A lone histidine, set in a loop between two isoleucines, marks one side of the site on our target, a putative snRNP Sm-like protein. The site also takes in the N-terminal tail, the helix that follows it and a strand near the C-terminus.

Target sequence: MDQARPLDALNRGRDKRVIIDLKNSKQFIGTLKAFDIHINTVLEDAEERVDGEAKRKLGTVFIRGDTIVSISLEK

Starting antibody Fv: VH: QITLKESGPTLVKPTQTLTLTCTFSGFSLENFLVAVSWIRQPPGKALEWLALIWGEFGSDNNPSLKSRLTVTKDTSKNQVVLTMTNMDPVDTATYYCARFHIGLGFDYWGQGTLVTVSS VL: DIQMTQSPSSLSTSVGDRVTITCRASQGISSYLAWYQQKPGKAPKLLIYEASTLQSGVASRFSGSGSGTDFTFTISSLQPEDVATYFCQQDDETPLTFGQGTKLEIK

Folding the sequences together gives this model.
């Protein structure tokens, strides 16, 4: 089956630790649990970082898709 | 600033293999939201999507050309490479590489390179 | 595969006129449709995405509407620099497909 929706690429990252970069230069690092067609995203075990420094440890975080610049794997 | 540029031969003989390189800057394929895609346009005709490649998640090829197409990436050089086997005069087209963004579409394009297939 | 059919294939009209171009998908694509402008010898330029959202830096005279299978692209007041070929593209599913284009000219 070669048919794929572009959103399905993001599904390949589900349950993995991801780094989400926001338009305001903050980062969240957490486990990617859910997202919708507007890239609104739910992270679990999330950590907020500013300038590469951990600021807060958060549980579950909802992030509006319109604030997201990128989603990538934590390495 | 985001840029893409196609490079490779402009003249290919029938049956030969075409190899084109897309060199890009200003973004990374580590971002799940973007891919690099190849699109061609025969003179005076519609655009035809060939393939796209995601950084961590492989590629999707147009099934009409699937056995002839290979798309690979070299993340250290910010390059994506299209290989197309058994070229024919009907494959004469301008070949573009473009960034595909989930939720937007093809938001950045290279200038294109005309590839002519003739004996 | 989803076929995209544009109408008309060409259009000649006057500066200041309202221009309407339609695009029909062979199956429902929700709002996963983009509109591009292509001038001769140039790469396409994204104008509108998700059927109706204007790309950054694009003039406000361009607009789009529709969902499902029927989509409309409008130039509210044609300018001389708008002479180009316009085409739609669906990104609901692969293979990603383009309309055949509408060539727009000024009388």
């Amino acid at each position: 089956m070669d048919q794929a929706r572009p959103l399905d690429a993001l599904n390949r990252g589900r349950d993995k630790r991801v780094i989400i970069d926001l338009k305001n230069s903050k980062q969240f690092i957490g486990t990617l649990k859910a997202f919708d067609i507007h890239i609104n995203t739910v992270l679990e075990d999330a950590e907020e970082r500013v300038d590469g420094e951990a600021k807060r440890k958060l549980g579950t975080v909802f992030i509006r898709g319109d604030t997201i610049v990128s989603i990538s794997l934590e390495k | 600033q985001i840029t893409l540029k196609e490079s490779g031969p402009t003249l290919v003989k029938p049956t030969q293999t075409l190899t084109l390189t897309c060199t890009f800057s200003g973004f990374s394929l580590e971002n799940f939201l973007v891919a690099v895609s190849w699109i061609r346009q025969p003179p005076g005709k519609a655009l035809e999507w060939l393939a796209l490649i995601w950084g961590e998640f492989g590629s999707d090829n147009n099934p009409s050309l699937k056995s002839r197409l290979t798309v690979t990436k070299d993340t250290s050089k910010n390059q994506v490479v299209l290989t197309m086997t058994n070229m024919d005069p009907v494959d004469t087209a301008t070949y573009y590489c473009a960034r595909f963004h989930i939720g937007l579409g093809f938001d950045y394009w290279g200038q294109g390179t005309l590839v002519t297939v003739s004996s | 595969d989803i076929q995209m059919t544009q109408s008309p294939s060409s259009l000649s009209t006057s500066v200041g006129d309202r221009v309407t171009i339609t695009c029909r998908a062979s199956q429902g694509i929700s709002s996963y449709l983009a509109w591009y402008q292509q001038k001769p010898g140039k790469a396409p330029k994204l104008l509108i995405y998700e059927a109706s959202t204007l790309q950054s830096g694009v003039a406000s005279r361009f607009s789009g509407s529709g969902s499902g299978t029927d989509f409309t692209f409008t130039i509210s007041s044609l300018q001389p620099e708008d002479v180009a070929t316009y085409f739609c593209q669906q990104d609901d599913e692969t293979p990603l497909t383009f309309g055949q284009g509408t060539k727009l000219e000024i009388k």

The complexes here are models, and the binding outcomes are computed from them rather than measured. Antibody residues are labeled heavy or light and numbered sequentially along each chain; unlabeled residues belong to the target. Each design is compared with the baseline, the best sequence so far.

## Design 1: heavy 32

Under heavy Phe32→Leu, predicted binding is far better. The starting antibody has no reliable placement on the target, but now heavy Leu32, in CDR-H1, nestles against Leu10, Ile71 and Leu73 and forms a backbone-to-backbone hydrogen bond with Ile71. Leucine may fit this greasy patch between helix and strand more easily than a rigid ring. This becomes the baseline.

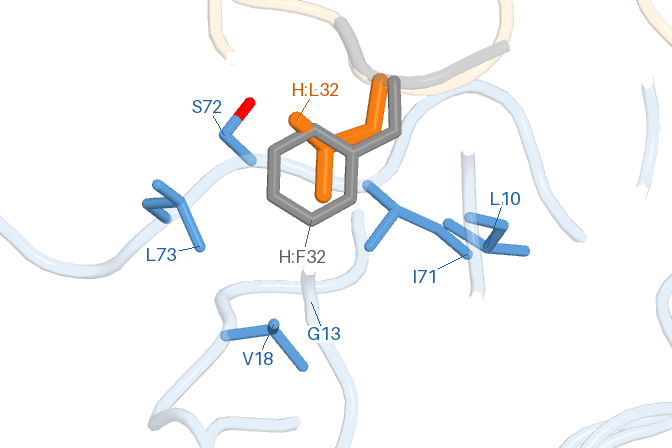
Heavy Phe32→Leu beside Leu10, Ile71 and Leu73, with the old side chain gray, the new one orange and target residues blue. In every panel, a dashed line is a polar contact in that particular model; the text goes by what most predictions agree on, which may be fewer bonds.

## Design 2: heavy 32 and 60

Versus the baseline, heavy Leu32→Tyr/Asp60→Ile is predicted to bind far more weakly. No convincing complex forms. Heavy Asp60 has no consistent contact to lose, so suspicion falls on the bulky, polar-tipped tyrosine, though neither mutation is tested alone.

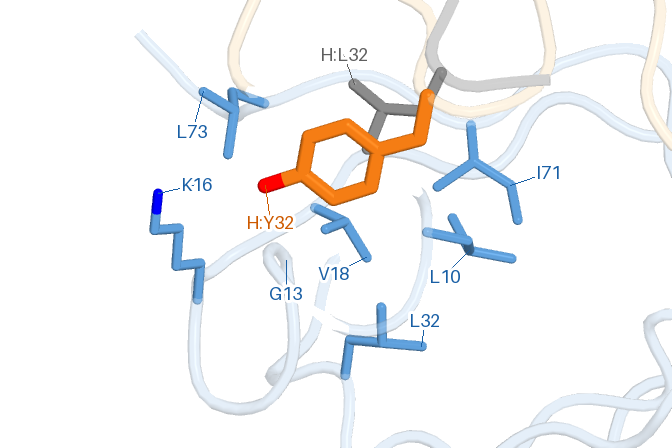
Heavy Leu32→Tyr near Leu10, Val18, Ile71 and Leu73.

## Design 3: heavy 31

Incorporating heavy Asn31→Tyr is expected to reduce affinity sharply. The asparagine rests on Ser70 and hydrogen-bonds to the backbone of Ile71; with tyrosine, the antibody's placement becomes uncertain. A short amide probably meets the strand's backbone in a way that a long aromatic side chain cannot.

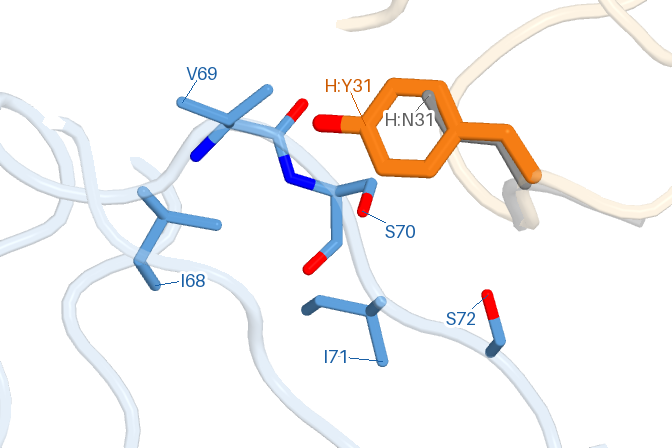
Heavy Asn31→Tyr, laid onto the earlier design's pose, beside Val69, Ser70 and Ile71.

## Design 4: heavy 32 and 54

Under heavy Leu32→Phe/Trp54→Ile, modeled binding is worse. The phenylalanine does settle in this time, keeping the leucine's partners and adding Val18 and Ser72. Heavy Ile54 touches only Ala9, where tryptophan also covers Pro6, and the light chain loses contacts with Ile37 and His38. Either mutation could be responsible.

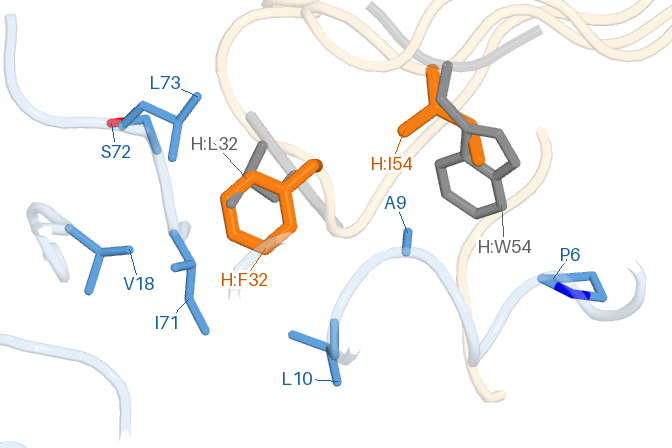
Heavy Leu32→Phe/Trp54→Ile with Pro6, Ala9, Leu10, Ile71 and Leu73.

## Design 5: heavy 32, light 91

Against the baseline, heavy Leu32→Pro/light Asp91→Gly is predicted to be much the weaker binder. The model finds no dependable arrangement. Proline lacks a backbone NH and could disrupt the pairing with Ile71, while glycine may loosen CDR-L3, even though the aspartate it replaces only grazes Pro6.

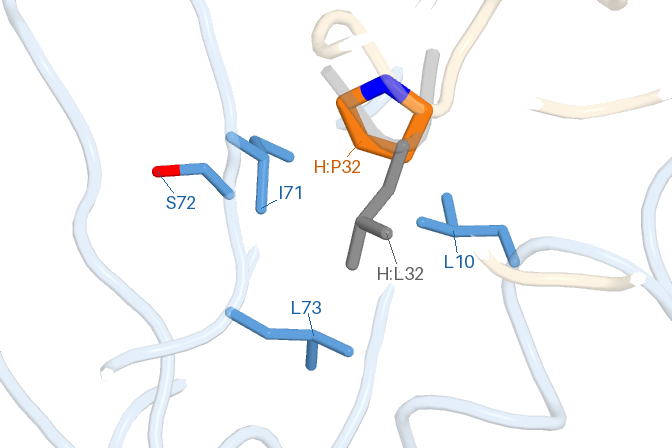
Heavy Leu32→Pro beside Leu10, Ile71, Ser72 and Leu73.

## Design 6: heavy 54, light 91

Incorporating heavy Trp54→Leu/light Asp91→Phe cuts predicted affinity steeply. Again the complex is poorly defined. Leucine may be too small to replace the tryptophan's broad face over Pro6 and Ala9, or phenylalanine may crowd the space near Pro6.

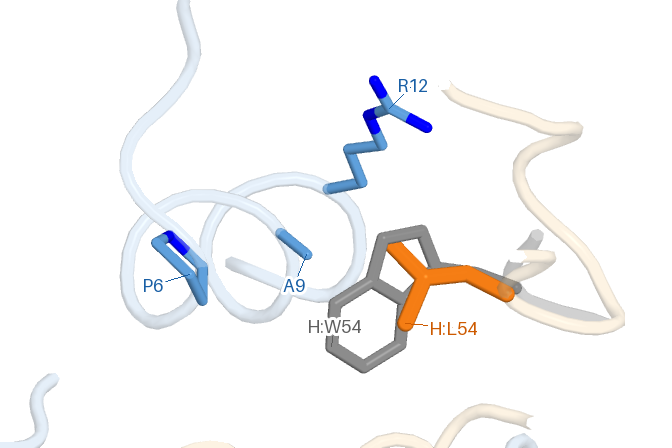
Heavy Trp54→Leu near Pro6, Ala9 and Arg12.

## Design 7: heavy 103, light 94

With heavy Gly103→Arg/light Thr94→Tyr, computed binding is far better. Where glycine makes no lasting contact, heavy Arg103 reaches from CDR-H3 to His38, Ile39 and Asp66, whose negative charge should suit it. Light Tyr94 keeps the threonine's backbone pairing with Ala4 and trades a side-chain hydrogen bond for packing along Ala4, Arg5 and Pro6. Both plausibly help, and both join the baseline.

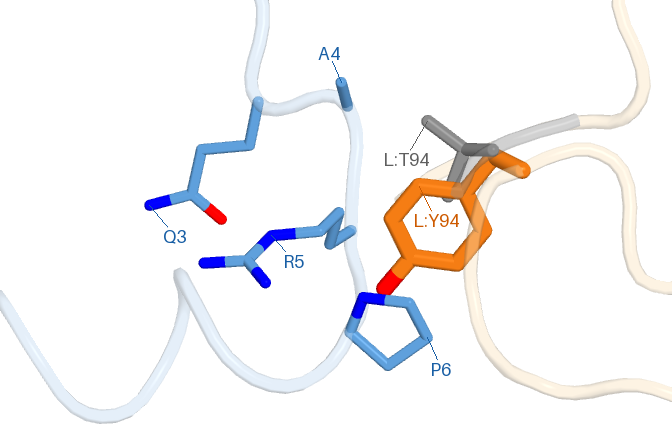
Light Thr94→Tyr alongside Gln3, Ala4, Arg5 and Pro6.

## Design 8: heavy 31, light 93

Versus the new baseline, heavy Asn31→Tyr/light Glu93→Leu is modeled as a far weaker binder. Heavy Tyr31 still leans on Ser70, but the hydrogen bond to Ile71 is gone. Light Leu93 sits against Ala4 and Arg5, which the glutamate only brushes. Given design 3, the tyrosine is the likelier cause.

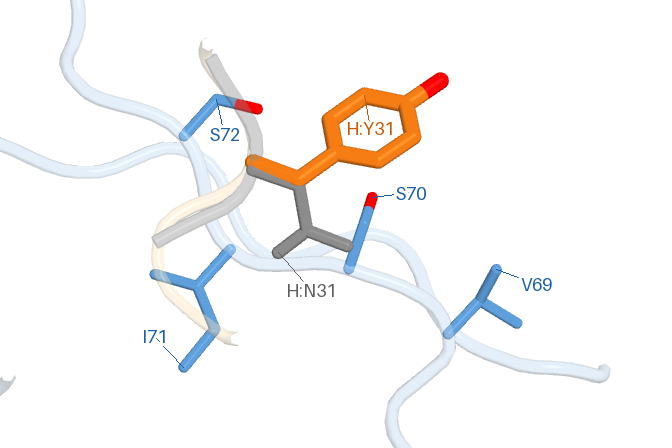
Heavy Asn31→Tyr next to Val69, Ser70, Ile71 and Ser72.

## Design 9: heavy 57, light 32

Introducing heavy Phe57→Ala/light Tyr32→His is expected to boost affinity. The alanine gives up packing against Ala9 and Arg12, retaining only a glancing touch on the latter, while light His32 meets Ile37 as tyrosine does. Arg12 now engages heavy Trp54 and heavy Leu32, including a hydrogen bond to the leucine's backbone. Removing the phenyl ring may free Arg12 to do so. Both mutations carry forward.

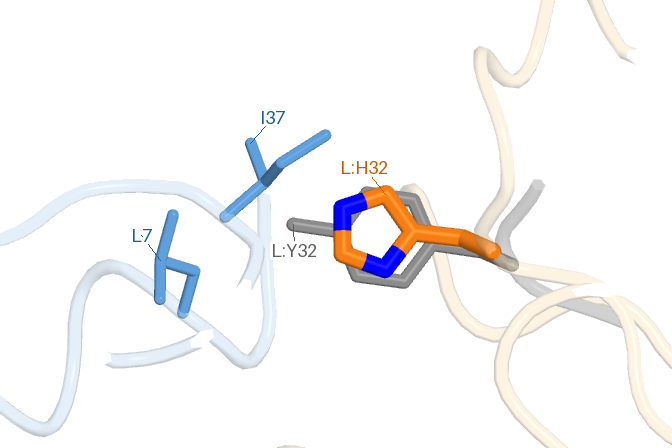
Light Tyr32→His beside Leu7 and Ile37.

## Design 10: heavy 30 and 102

Under heavy Glu30→His/Ile102→Phe, predicted binding is far worse. Either residue at heavy 30 merely skims Ile71 and Ser72. Heavy Phe102 adds Leu10 to the isoleucine's partners, Leu7 and Ile39, but heavy Arg103 loses Asp66 and heavy Leu32 stops packing against Arg12. The larger ring may displace its neighbors.

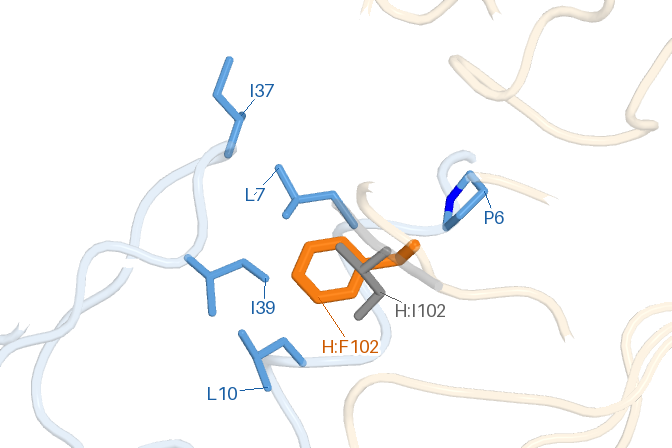
Heavy Ile102→Phe among Leu7, Leu10 and Ile39.

## Design 11: heavy 54 and 102

Compared with the baseline, heavy Trp54→Val/Ile102→Val is expected to bind much more weakly. Heavy Val102 still reaches Leu7 and Ile39, whereas heavy Val54 keeps Ala9 but lets go of Arg12. That arginine also parts from heavy Leu32, and Asp66 from heavy Arg103. Losing the tryptophan's flat surface is a plausible cause.

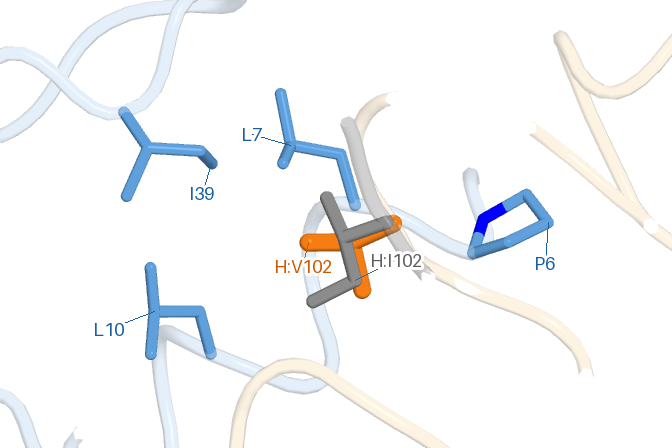
Heavy Ile102→Val with Pro6, Leu7, Leu10 and Ile39.

## Design 12: heavy 103, light 94

Incorporating heavy Arg103→Pro/light Tyr94→Ile lowers computed affinity. Proline retains Ile39 but loses His38, Asp66 and the hydrogen bond to Gly65. Light Ile94 keeps the backbone pairing with Ala4 without the tyrosine's packing. Any relief from removing a positive charge near Lys23 seems too small to compensate.

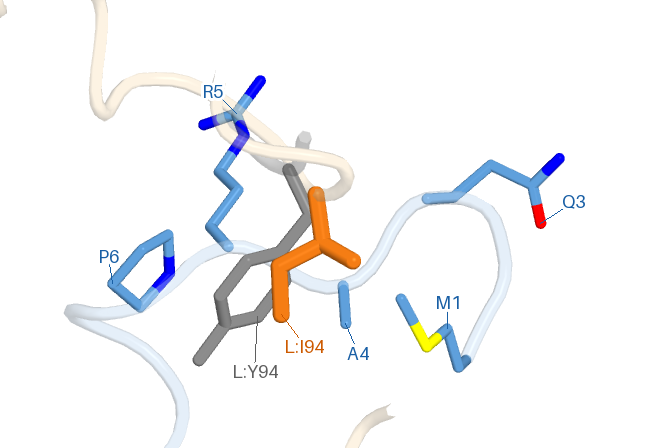
Light Tyr94→Ile near Gln3, Ala4, Arg5 and Pro6.

## Design 13: heavy 33 and 102

With heavy Leu33→Tyr/Ile102→Met, modeled binding is far worse. In the baseline, heavy Leu33 lies against Leu10, Ser70 and Ile71, and heavy Ile102 against Leu7 and Ile39. The variant has no trustworthy pose, suggesting that this largely hydrophobic center has little room for one or both longer side chains.

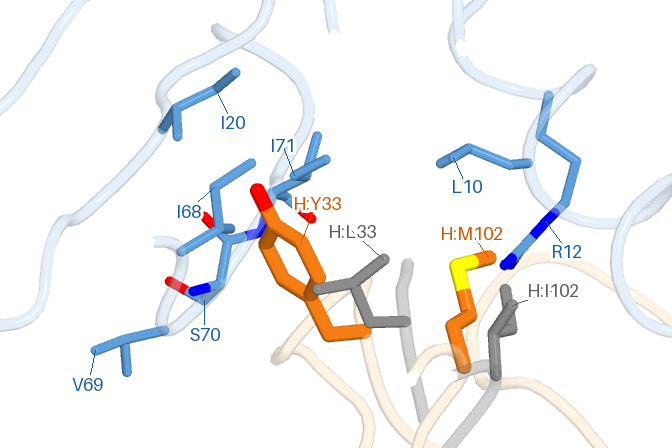
Heavy Leu33→Tyr/Ile102→Met, laid onto the earlier design's pose, near Leu10, Ser70 and Ile71.

## Design 14: light 32 and 91

Versus the baseline, light His32→Phe/Asp91→His is predicted to be the stronger binder. Light Phe32 keeps Ile37 and adds Leu7, a natural pair of partners for a nonpolar ring. Light His91, like the aspartate, hardly reaches Pro6, so its contacts reveal little about its role. Elsewhere, heavy Leu33 picks up Ile39. Both mutations enter the baseline.

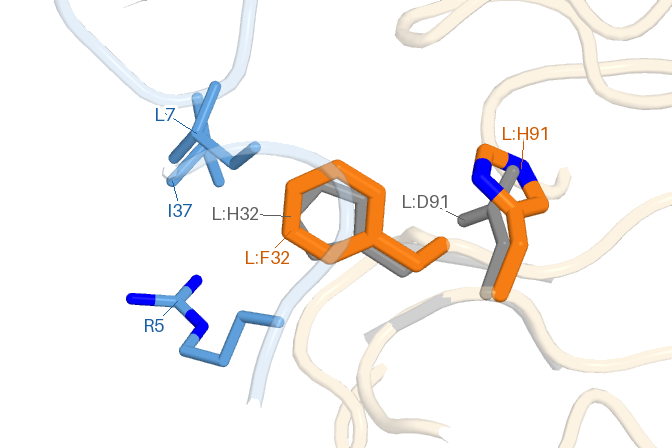
Light His32→Phe/Asp91→His with Arg5, Leu7 and Ile37.

## Design 15: heavy 60 and 100

Adding heavy Asp60→Glu/Phe100→Tyr leaves predicted affinity about the same. The glutamate reaches Met1 instead of brushing Asp2 and Gln3, and either ring at heavy 100 covers Pro6. Other contacts shuffle: Arg12 shifts its hydrogen bond from heavy Leu32 to heavy Glu56, and light Phe32 loses Leu7. Gains and losses may cancel, and the baseline stays.

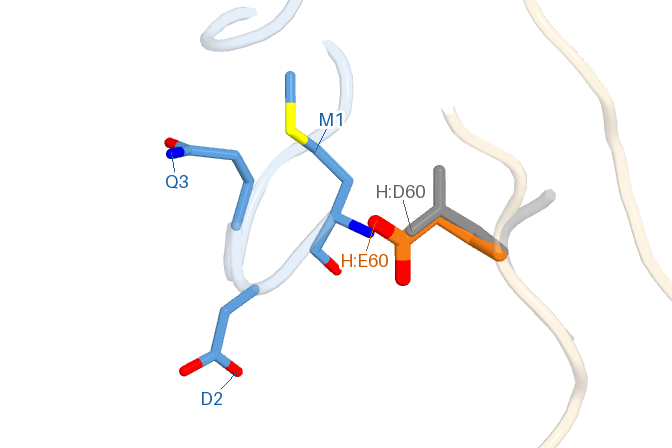
Heavy Asp60→Glu beside Met1, Asp2 and Gln3.

## Design 16: heavy 60, light 94

Under heavy Asp60→Asn/light Tyr94→Met, computed binding is essentially unaffected. Heavy 60 goes from marginal contact to none that persists. Light Met94 no longer covers Gln3 or Arg5, but it preserves the backbone bond and packs against Ala4 and Pro6, which may be enough. Neither mutation is kept.

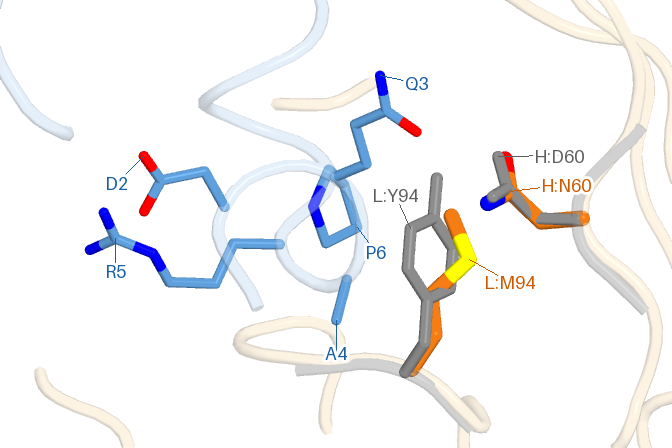
Light Tyr94→Met/heavy Asp60→Asn along the target from Asp2 to Pro6.

## Design 17: light 92

Against the baseline, light Asp92→Gln is predicted to be about an equally good binder. The aspartate's salt bridge with Arg5 gives way to faint contact with Arg5 and Pro6. The bridge apparently adds little, perhaps because water competes for both charges. The baseline stands.

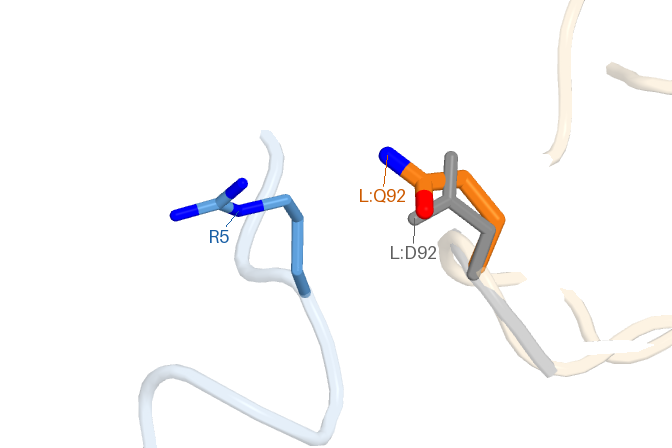
Light Asp92→Gln next to Arg5.

## What this target wants

The best overall is design 14, predicted to bind far better than the start. It carries heavy Phe32→Leu/Phe57→Ala/Gly103→Arg and light Tyr32→Phe/Asp91→His/Thr94→Tyr.

Final sequence: VH: QITLKESGPTLVKPTQTLTLTCTFSGFSLENLLVAVSWIRQPPGKALEWLALIWGEAGSDNNPSLKSRLTVTKDTSKNQVVLTMTNMDPVDTATYYCARFHIRLGFDYWGQGTLVTVSS VL: DIQMTQSPSSLSTSVGDRVTITCRASQGISSFLAWYQQKPGKAPKLLIYEASTLQSGVASRFSGSGSGTDFTFTISSLQPEDVATYFCQQHDEYPLTFGQGTKLEIK

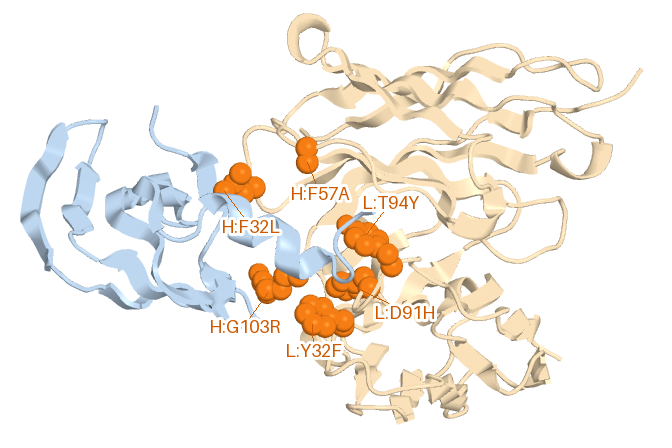
The final complex, with the target pale blue, the antibody pale orange and side chains that differ from the start as orange spheres.

The predictions favor a CDR-H1 that hydrogen-bonds to the target's strand and fills the hydrophobic patch beside it. Single mutations give the clearest evidence: asparagine at heavy 31, bonding to the backbone of Val69 and Ile71, and leucine at heavy 32, against Leu10, Ile71 and Leu73.

The remaining preferences come from paired mutations and are less certain. The models favor leucine at heavy 33 and isoleucine at heavy 102 over Leu7, Leu10 and Ile39. Along the helix, they favor tryptophan at heavy 54 with a small neighbor at heavy 57, and accept phenylalanine or tyrosine at heavy 100. Around His38, which hydrogen-bonds to light Glu50, they favor arginine at heavy 103 and a nonpolar ring at light 32. The tail suits a side chain at light 94 long enough to lie along it, such as tyrosine or methionine.

Heavy 60 and light 92 appear to tolerate modest polar swaps. The predictions argue against aromatic rings at heavy 31 to 33, proline at heavy 32 or 103, and smaller aliphatic replacements for heavy Trp54.